Designing a minibinder against a bacterial cupin domain-containing protein

Target, a bacterial cupin domain-containing protein: MNIFRLQQLTAEQAAGGRRYLEFLRASSLSAGLYVLPVSAIDTQQPHTEDEVYYVVQGRGMVQVASENRAIEPGTTIFVPARVAHRFHTITEELVLLVFFAPAEGSRAAS

Starting binder, a helical design of 91 residues: SRFRRLARRMLRMIRRLRRRARQPRVRRQLRVLARDLRAVAGGTASAQEKRDLLWELGGVQGIMEQSGDPLAQALARRIVEARREVRRMLQ

A model of the two together, with the target as the first chain:
Amino acid sequence: MNIFRLQQLTAEQAAGGRRYLEFLRASSLSAGLYVLPVSAIDTQQPHTEDEVYYVVQGRGMVQVASENRAIEPGTTIFVPARVAHRFHTITEELVLLVFFAPAEGSRAAS
Amino acid sequence: SRFRRLARRMLRMIRRLRRRARQPRVRRQLRVLARDLRAVAGGTASAQEKRDLLWELGGVQGIMEQSGDPLAQALARRIVEARREVRRMLQ
């Protein structure tokens, strides 16, 4: 049984020093924790898979394609495959769950 | 190997950029990228370590592309090449 607790994920993310911590990978989906400090520059490249973000904590803005919206804890965001997006104007550290379907990177062209 | 050569070139650029980057957050991202580059260039990295490197490369690429520093622009071009190479390793 795969159980993941936010407190342990956030501790692991902080210890590793990477903004993104993948904690689950199966062929049909993957999941990670994405943490962006206040005023962080988020310059992600578009992903080849559909993805859903859930805002656990923090405040800021998200841009998906040409649309910008404020986000807060409890916000769910769908980003279709290959669509550019970024978090910005981060006023409180963002802690995000991210789910990819299928697993992140599995549809990338060589 | 070709990736090892590329990684060494990138590490030299990263060292120079770290010394002159004014924002602590940019310096930290470059340090983490350097660590992950060395891990994969060593030749025994796991699939997860390679995927971790791809994430870090993507993030730093965007930051470097927005910089007016010619060395940052040169690093961004090498990052595009590195991402392609790491993806090939994962296939």

The site on the target combines aromatic residues (Tyr20, Tyr34, His47, Phe100), a charged pair (Glu22, Arg25), and loops carrying Arg18, Arg19 and residues 37 to 45. The binder meets it mainly through helices 2 and 3. Every structure and binding outcome here is predicted by computation, and none is measured.

The first mutant is Q48A, in helix 3, where the binder's Gln48 rests against target Glu22. It comes out far behind in the prediction. No reliable complex emerges, a larger effect than that lone contact readily explains. The starting design remains the current lead.

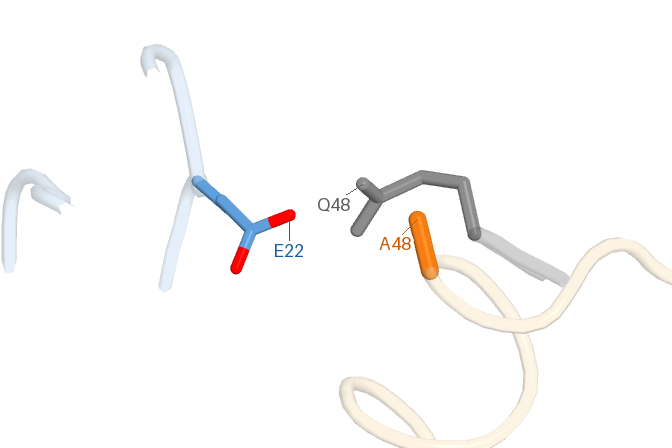
Q48A beside target Glu22, with the old side chain gray, the new one orange and the target blue. Only one of the repeated predictions is pictured each time, with dashes for its possible hydrogen bonds; some don't hold up in repeat predictions, and the text doesn't count them.

R25H replaces the binder's own Arg25, in helix 2, which only grazes target Val38 and Ser39. The substitution is predicted to improve binding, and this mutant becomes the current lead. His25 hydrogen-bonds to target Arg19 and lies against Ala40 and Ile41, although binder Arg83 eases off target Gln45. A compact, mostly neutral ring probably suits the neighbourhood of Arg19 better than another positive charge.

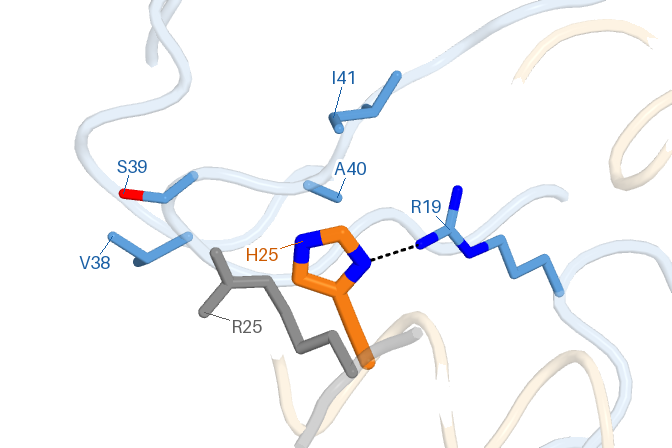
R25H with target Arg19 and Val38 through Ile41.

I63S puts serine in place of helix 3's Ile63, which brushes target Ile41 and Thr43. Predicted binding is essentially unchanged, so the current lead stays. Ser63 makes only glancing contact. Binder Gln66 takes over from His25 against target Ile41, perhaps offsetting lost contacts with target Arg18 and Arg19.

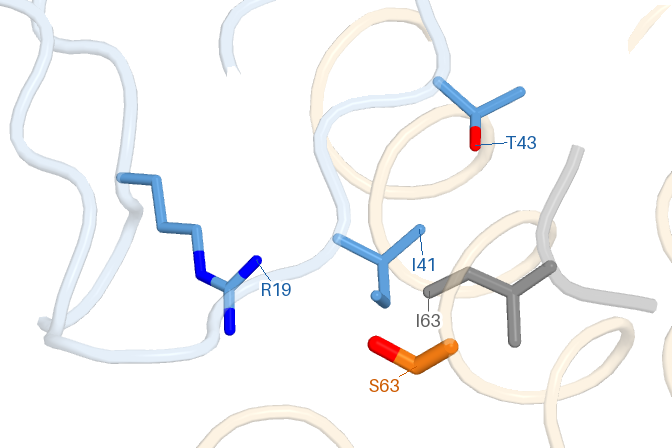
I63S with target Arg19, Ile41 and Thr43.

R83E reverses a charge in helix 4, where Arg83 just reaches target Gln45. The mutant is a poorer predicted binder. Glu83 has no lasting contact, and binder His25 loses its hydrogen bond to target Arg19 and its packing against Ile41. The contacts do not explain this indirect effect.

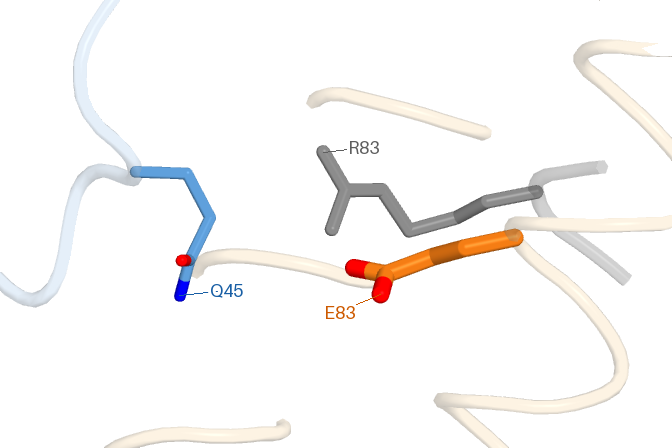
R83E with target Gln45.

In H25Y/E56D/G59F, the outgoing His25 contacts target Arg19, Ala40 and Ile41, Glu56 leans on target Arg18, and Gly59 makes a backbone hydrogen bond to target Thr43. Together the substitutions are expected to hurt. Phe59 adds packing against target Arg19, Tyr34 and Gln44, but binder positions 25 and 29 lose their hydrogen bonds to Arg19, and Asp56 scarcely reaches Arg18. The added bulk may not repay those losses.

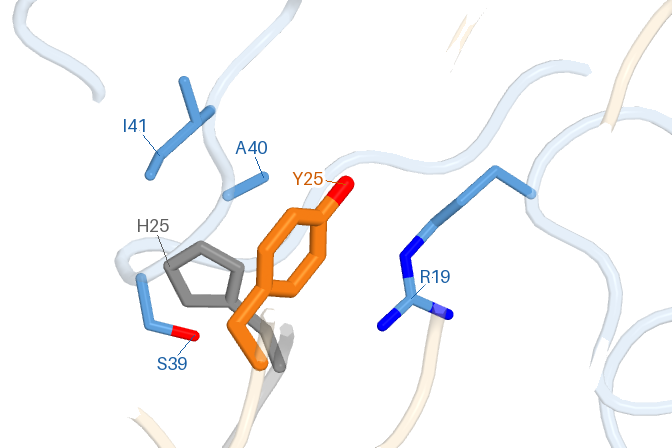
H25Y with target Arg19, Ser39, Ala40 and Ile41.

Q29Y/W55K/Q66E changes Gln29, hydrogen-bonded to target Arg19; Trp55, which reaches from helix 3 into the target's aromatic cluster; and Gln66, which skims target Ile41 and Thr43. This mutant is predicted to bind far more weakly, with no dependable placement. Losing the tryptophan ring is a plausible cause, though not isolated here.

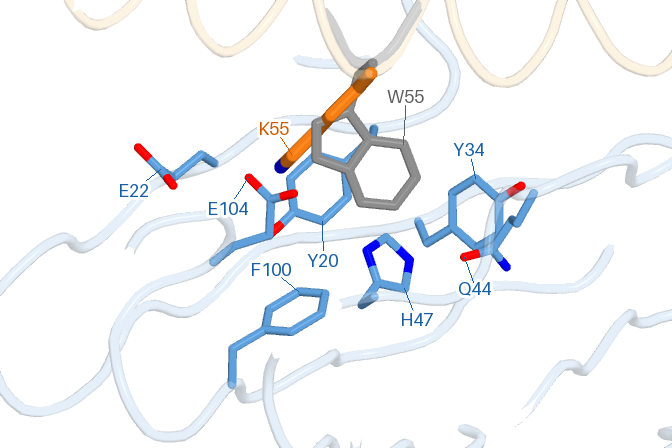
W55K, overlaid on the current lead's pose, with target Tyr20, Tyr34, His47 and Phe100.

R35K alters helix 2, where Arg35 hydrogen-bonds to the backbone of target Gly16 and sits near target Arg18. It comes out behind in the prediction. Lys35 keeps the like-charge neighbour but loses the hydrogen bond, and binder His25 loses its bond to target Arg19. Arginine's reach and hydrogen-bonding geometry seem to matter more than charge alone.

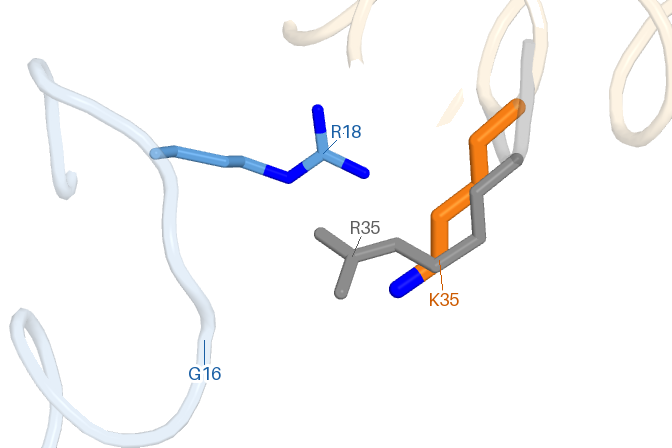
R35K with target Gly16 and Arg18.

R51H/E56N/R87E replaces helix 3's Arg51, which forms a salt bridge with target Glu22 and lies along target Arg25. It also changes Glu56, against target Arg18, and helix 4's Arg87, which has no stable partner. The combination is predicted to impair binding severely. No convincing complex forms, possibly because histidine, short and mostly neutral, cannot sustain the bridge.

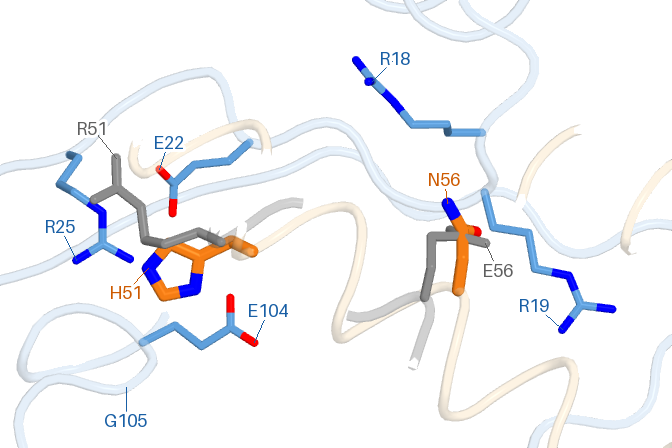
R51H/E56N with target Arg18, Arg19, Glu22 and Arg25.

R35K/W55F/R83Q alters the residues facing target Gly16, the aromatic cluster and Gln45, respectively. The result is a much poorer predicted binder. Phe55 keeps target Tyr20 and Tyr34 but loses His47, Phe100 and Glu104, while Lys35 again lacks its hydrogen bond. The smaller ring may underfill the site, compounding the cost of R35K.

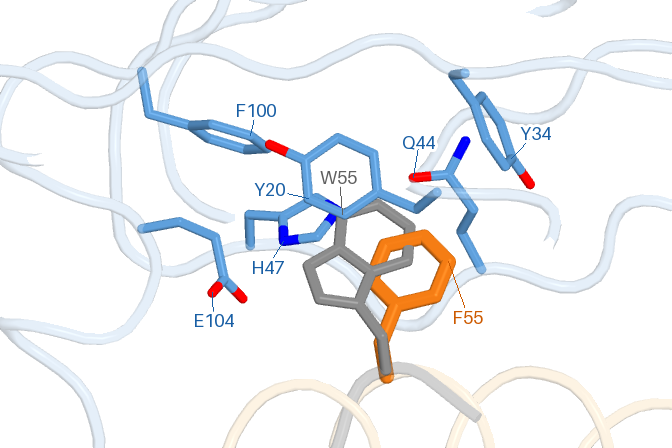
W55F with target Tyr20, Tyr34, His47, Phe100 and Glu104.

R28H/R35Y/Q66F exchanges Arg28, which has no persistent contact, Arg35, bonded to target Gly16, and Gln66, lightly touching target Ile41 and Thr43. In the prediction it falls far behind, without a well-defined binding mode. Removing Arg35 probably contributes, given R35K.

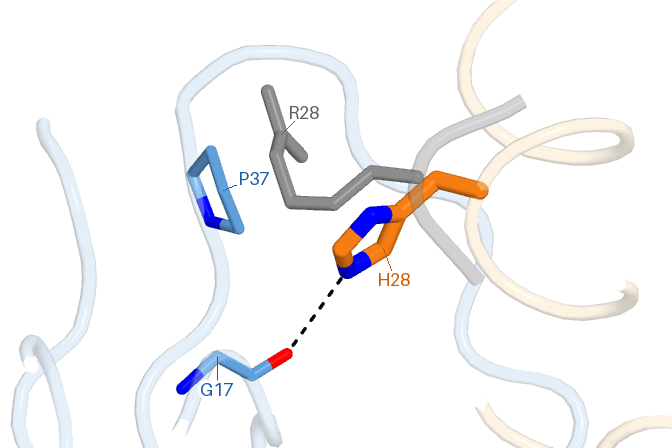
R28H with target Gly17 and Pro37.

R51F/E56N/R87H changes the partners of target Glu22 and Arg18, along with the unengaged Arg87. These substitutions are expected to hurt badly. The binder finds no clear placement, plausibly because phenylalanine offers Glu22 no complementary charge.

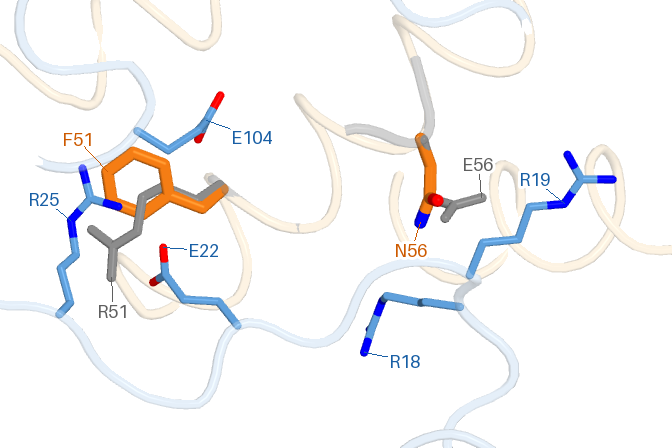
R51F/E56N, overlaid on the current lead's pose, with target Arg18, Glu22 and Arg25.

Q29F/E56D/I63F replaces Gln29, bonded to target Arg19, Glu56, against target Arg18, and Ile63, at the edge of target Ile41 and Thr43. Much weaker binding is predicted, and the complex is uncertain. Phenylalanine cannot reproduce glutamine's hydrogen bond, but any of the substitutions could be responsible.

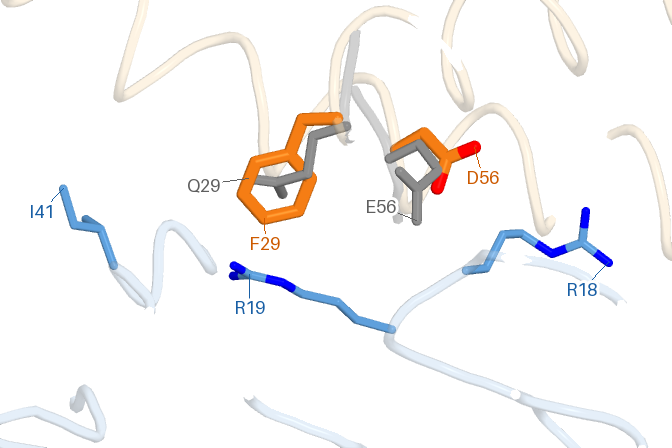
Q29F/E56D with target Arg18, Arg19 and Ile41.

R51A trims only the side chain that bridges to target Glu22 and flanks target Arg25. This is predicted to impair binding greatly. Ala51 still touches Glu22, but the binder shifts, and its His25 and Gln29 lose their hydrogen bonds to target Arg19. The arginine appears to hold the wider interface in register.

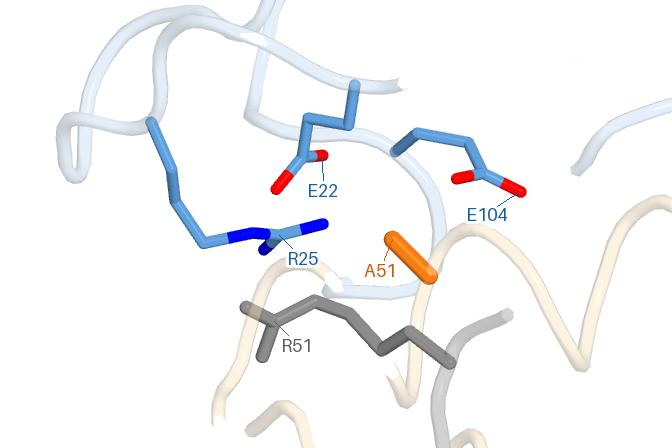
R51A with target Glu22, Arg25 and Glu104.

R51I/R83L/R87T removes three arginines: one paired with target Glu22, one grazing target Gln45 and one with no regular partner. The mutant comes out far behind in the prediction, lacking a trustworthy docked structure. Judging from R51A, losing Arg51 could suffice.

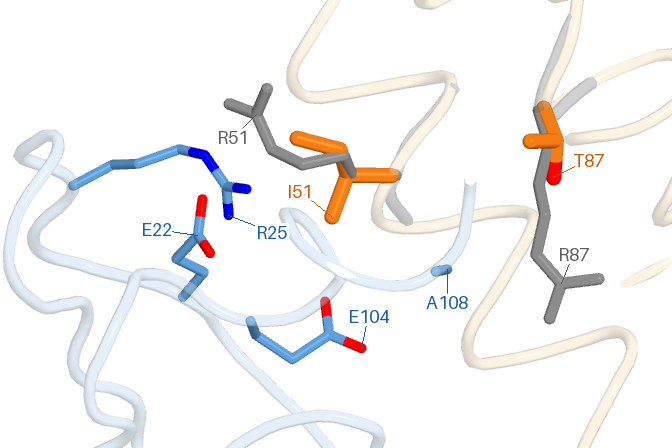
R51I/R87T, overlaid on the current lead's pose, with target Glu22, Arg25, Glu104 and Ala108.

R51E reverses the binder's charge in the salt bridge to target Glu22, next to target Arg25. It is a far poorer predicted binder, with no settled orientation. Glutamate might in principle pair with Arg25, but keeping a partner for Glu22 apparently matters more.

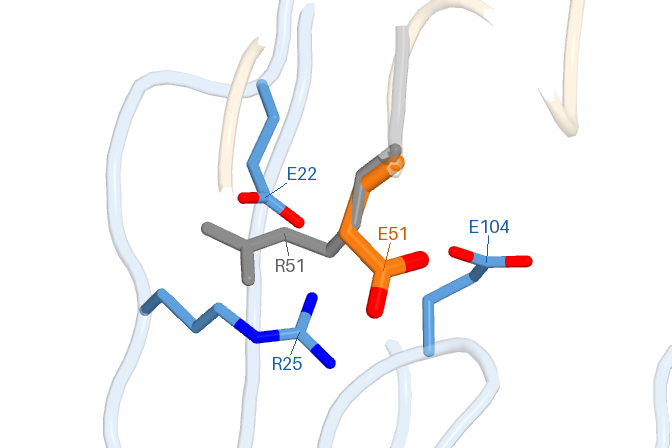
R51E, overlaid on the current lead's pose, with target Glu22, Arg25 and Glu104.

W55V places a small branched side chain where tryptophan contacts target Tyr20, Tyr34, His47, Phe100 and Glu104. The substitution is expected to hurt greatly, and no reliable complex results. Valine is hydrophobic but presumably too small to span the cluster, consistent with the reduced contacts of Phe55.

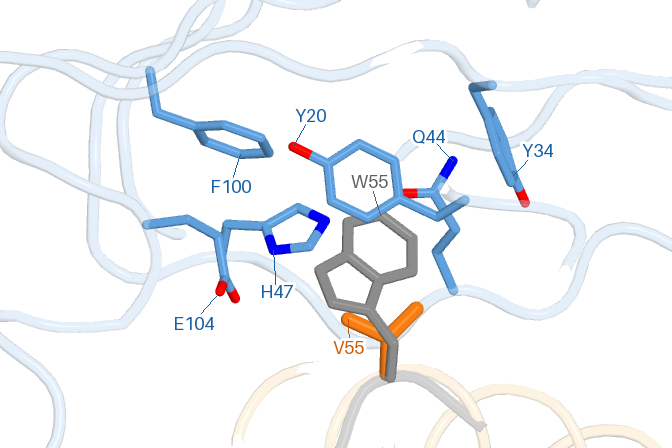
W55V, overlaid on the current lead's pose, with target Tyr20, Tyr34, His47 and Phe100.

D52Q/I63V/R87H changes helix 3's Asp52, salt-bridged to target Arg18, Ile63, brushing target Ile41 and Thr43, and the unengaged Arg87. The mutant is predicted to bind more tightly and becomes the current lead. Gln52 still lies against Arg18, while binder Glu56 takes over the salt bridge. Val63 settles against Ile41, and His87 stays unengaged. Binder Gln48 gains a hydrogen bond to the backbone of target Glu22, and His25 trades target Ile41 for Pro37. This rearrangement may explain the gain, but no single substitution can be credited.

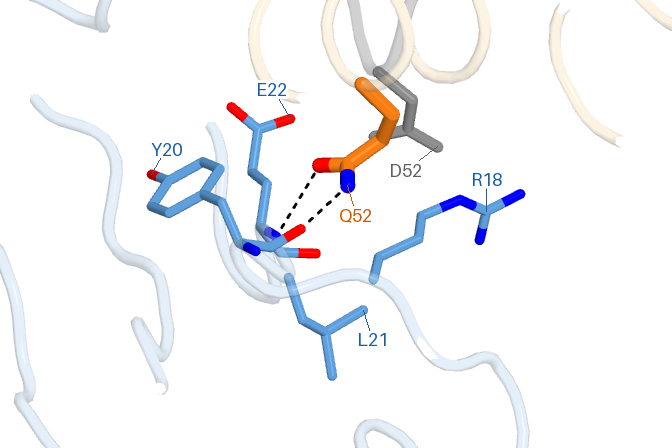
D52Q with target Arg18, Tyr20, Leu21 and Glu22.

The best design overall carries R25H/D52Q/I63V/R87H and is a far better predicted binder than the start, with a confidently modelled interface.

Final binder: SRFRRLARRMLRMIRRLRRRARQPHVRRQLRVLARDLRAVAGGTASAQEKRQLLWELGGVQGVMEQSGDPLAQALARRIVEARREVHRMLQ

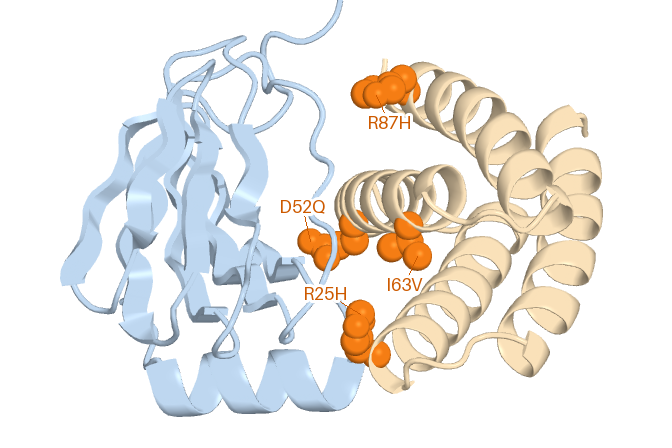
The final complex, with the target pale blue, the binder pale orange and side chains that differ from the start as orange spheres.

Against this target, the predictions favor a binder anchored by helix 3: a broad tryptophan ring at 55 for the target's aromatic cluster, arginine at 51 to pair with target Glu22, and glutamine at 48 beside that same residue. In helix 2 they favor arginine at 35, reaching the backbone of target Gly16, and histidine at 25, which joins Gln29 in hydrogen bonding to target Arg19. The best model also meets target Arg18 with acidic Asp36 and Glu56 and neutral Gln52, and target Ile41 with a compact Val63, though these choices are not tested singly.

The predictions disfavor smaller side chains at binder position 55, neutral or acidic ones at 51, alanine at 48, lysine at 35 and glutamate at 83. Mutants adding phenylalanine or tyrosine at 25, 29, 35, 59, 63 or 66 also fall behind, although always in the company of other substitutions.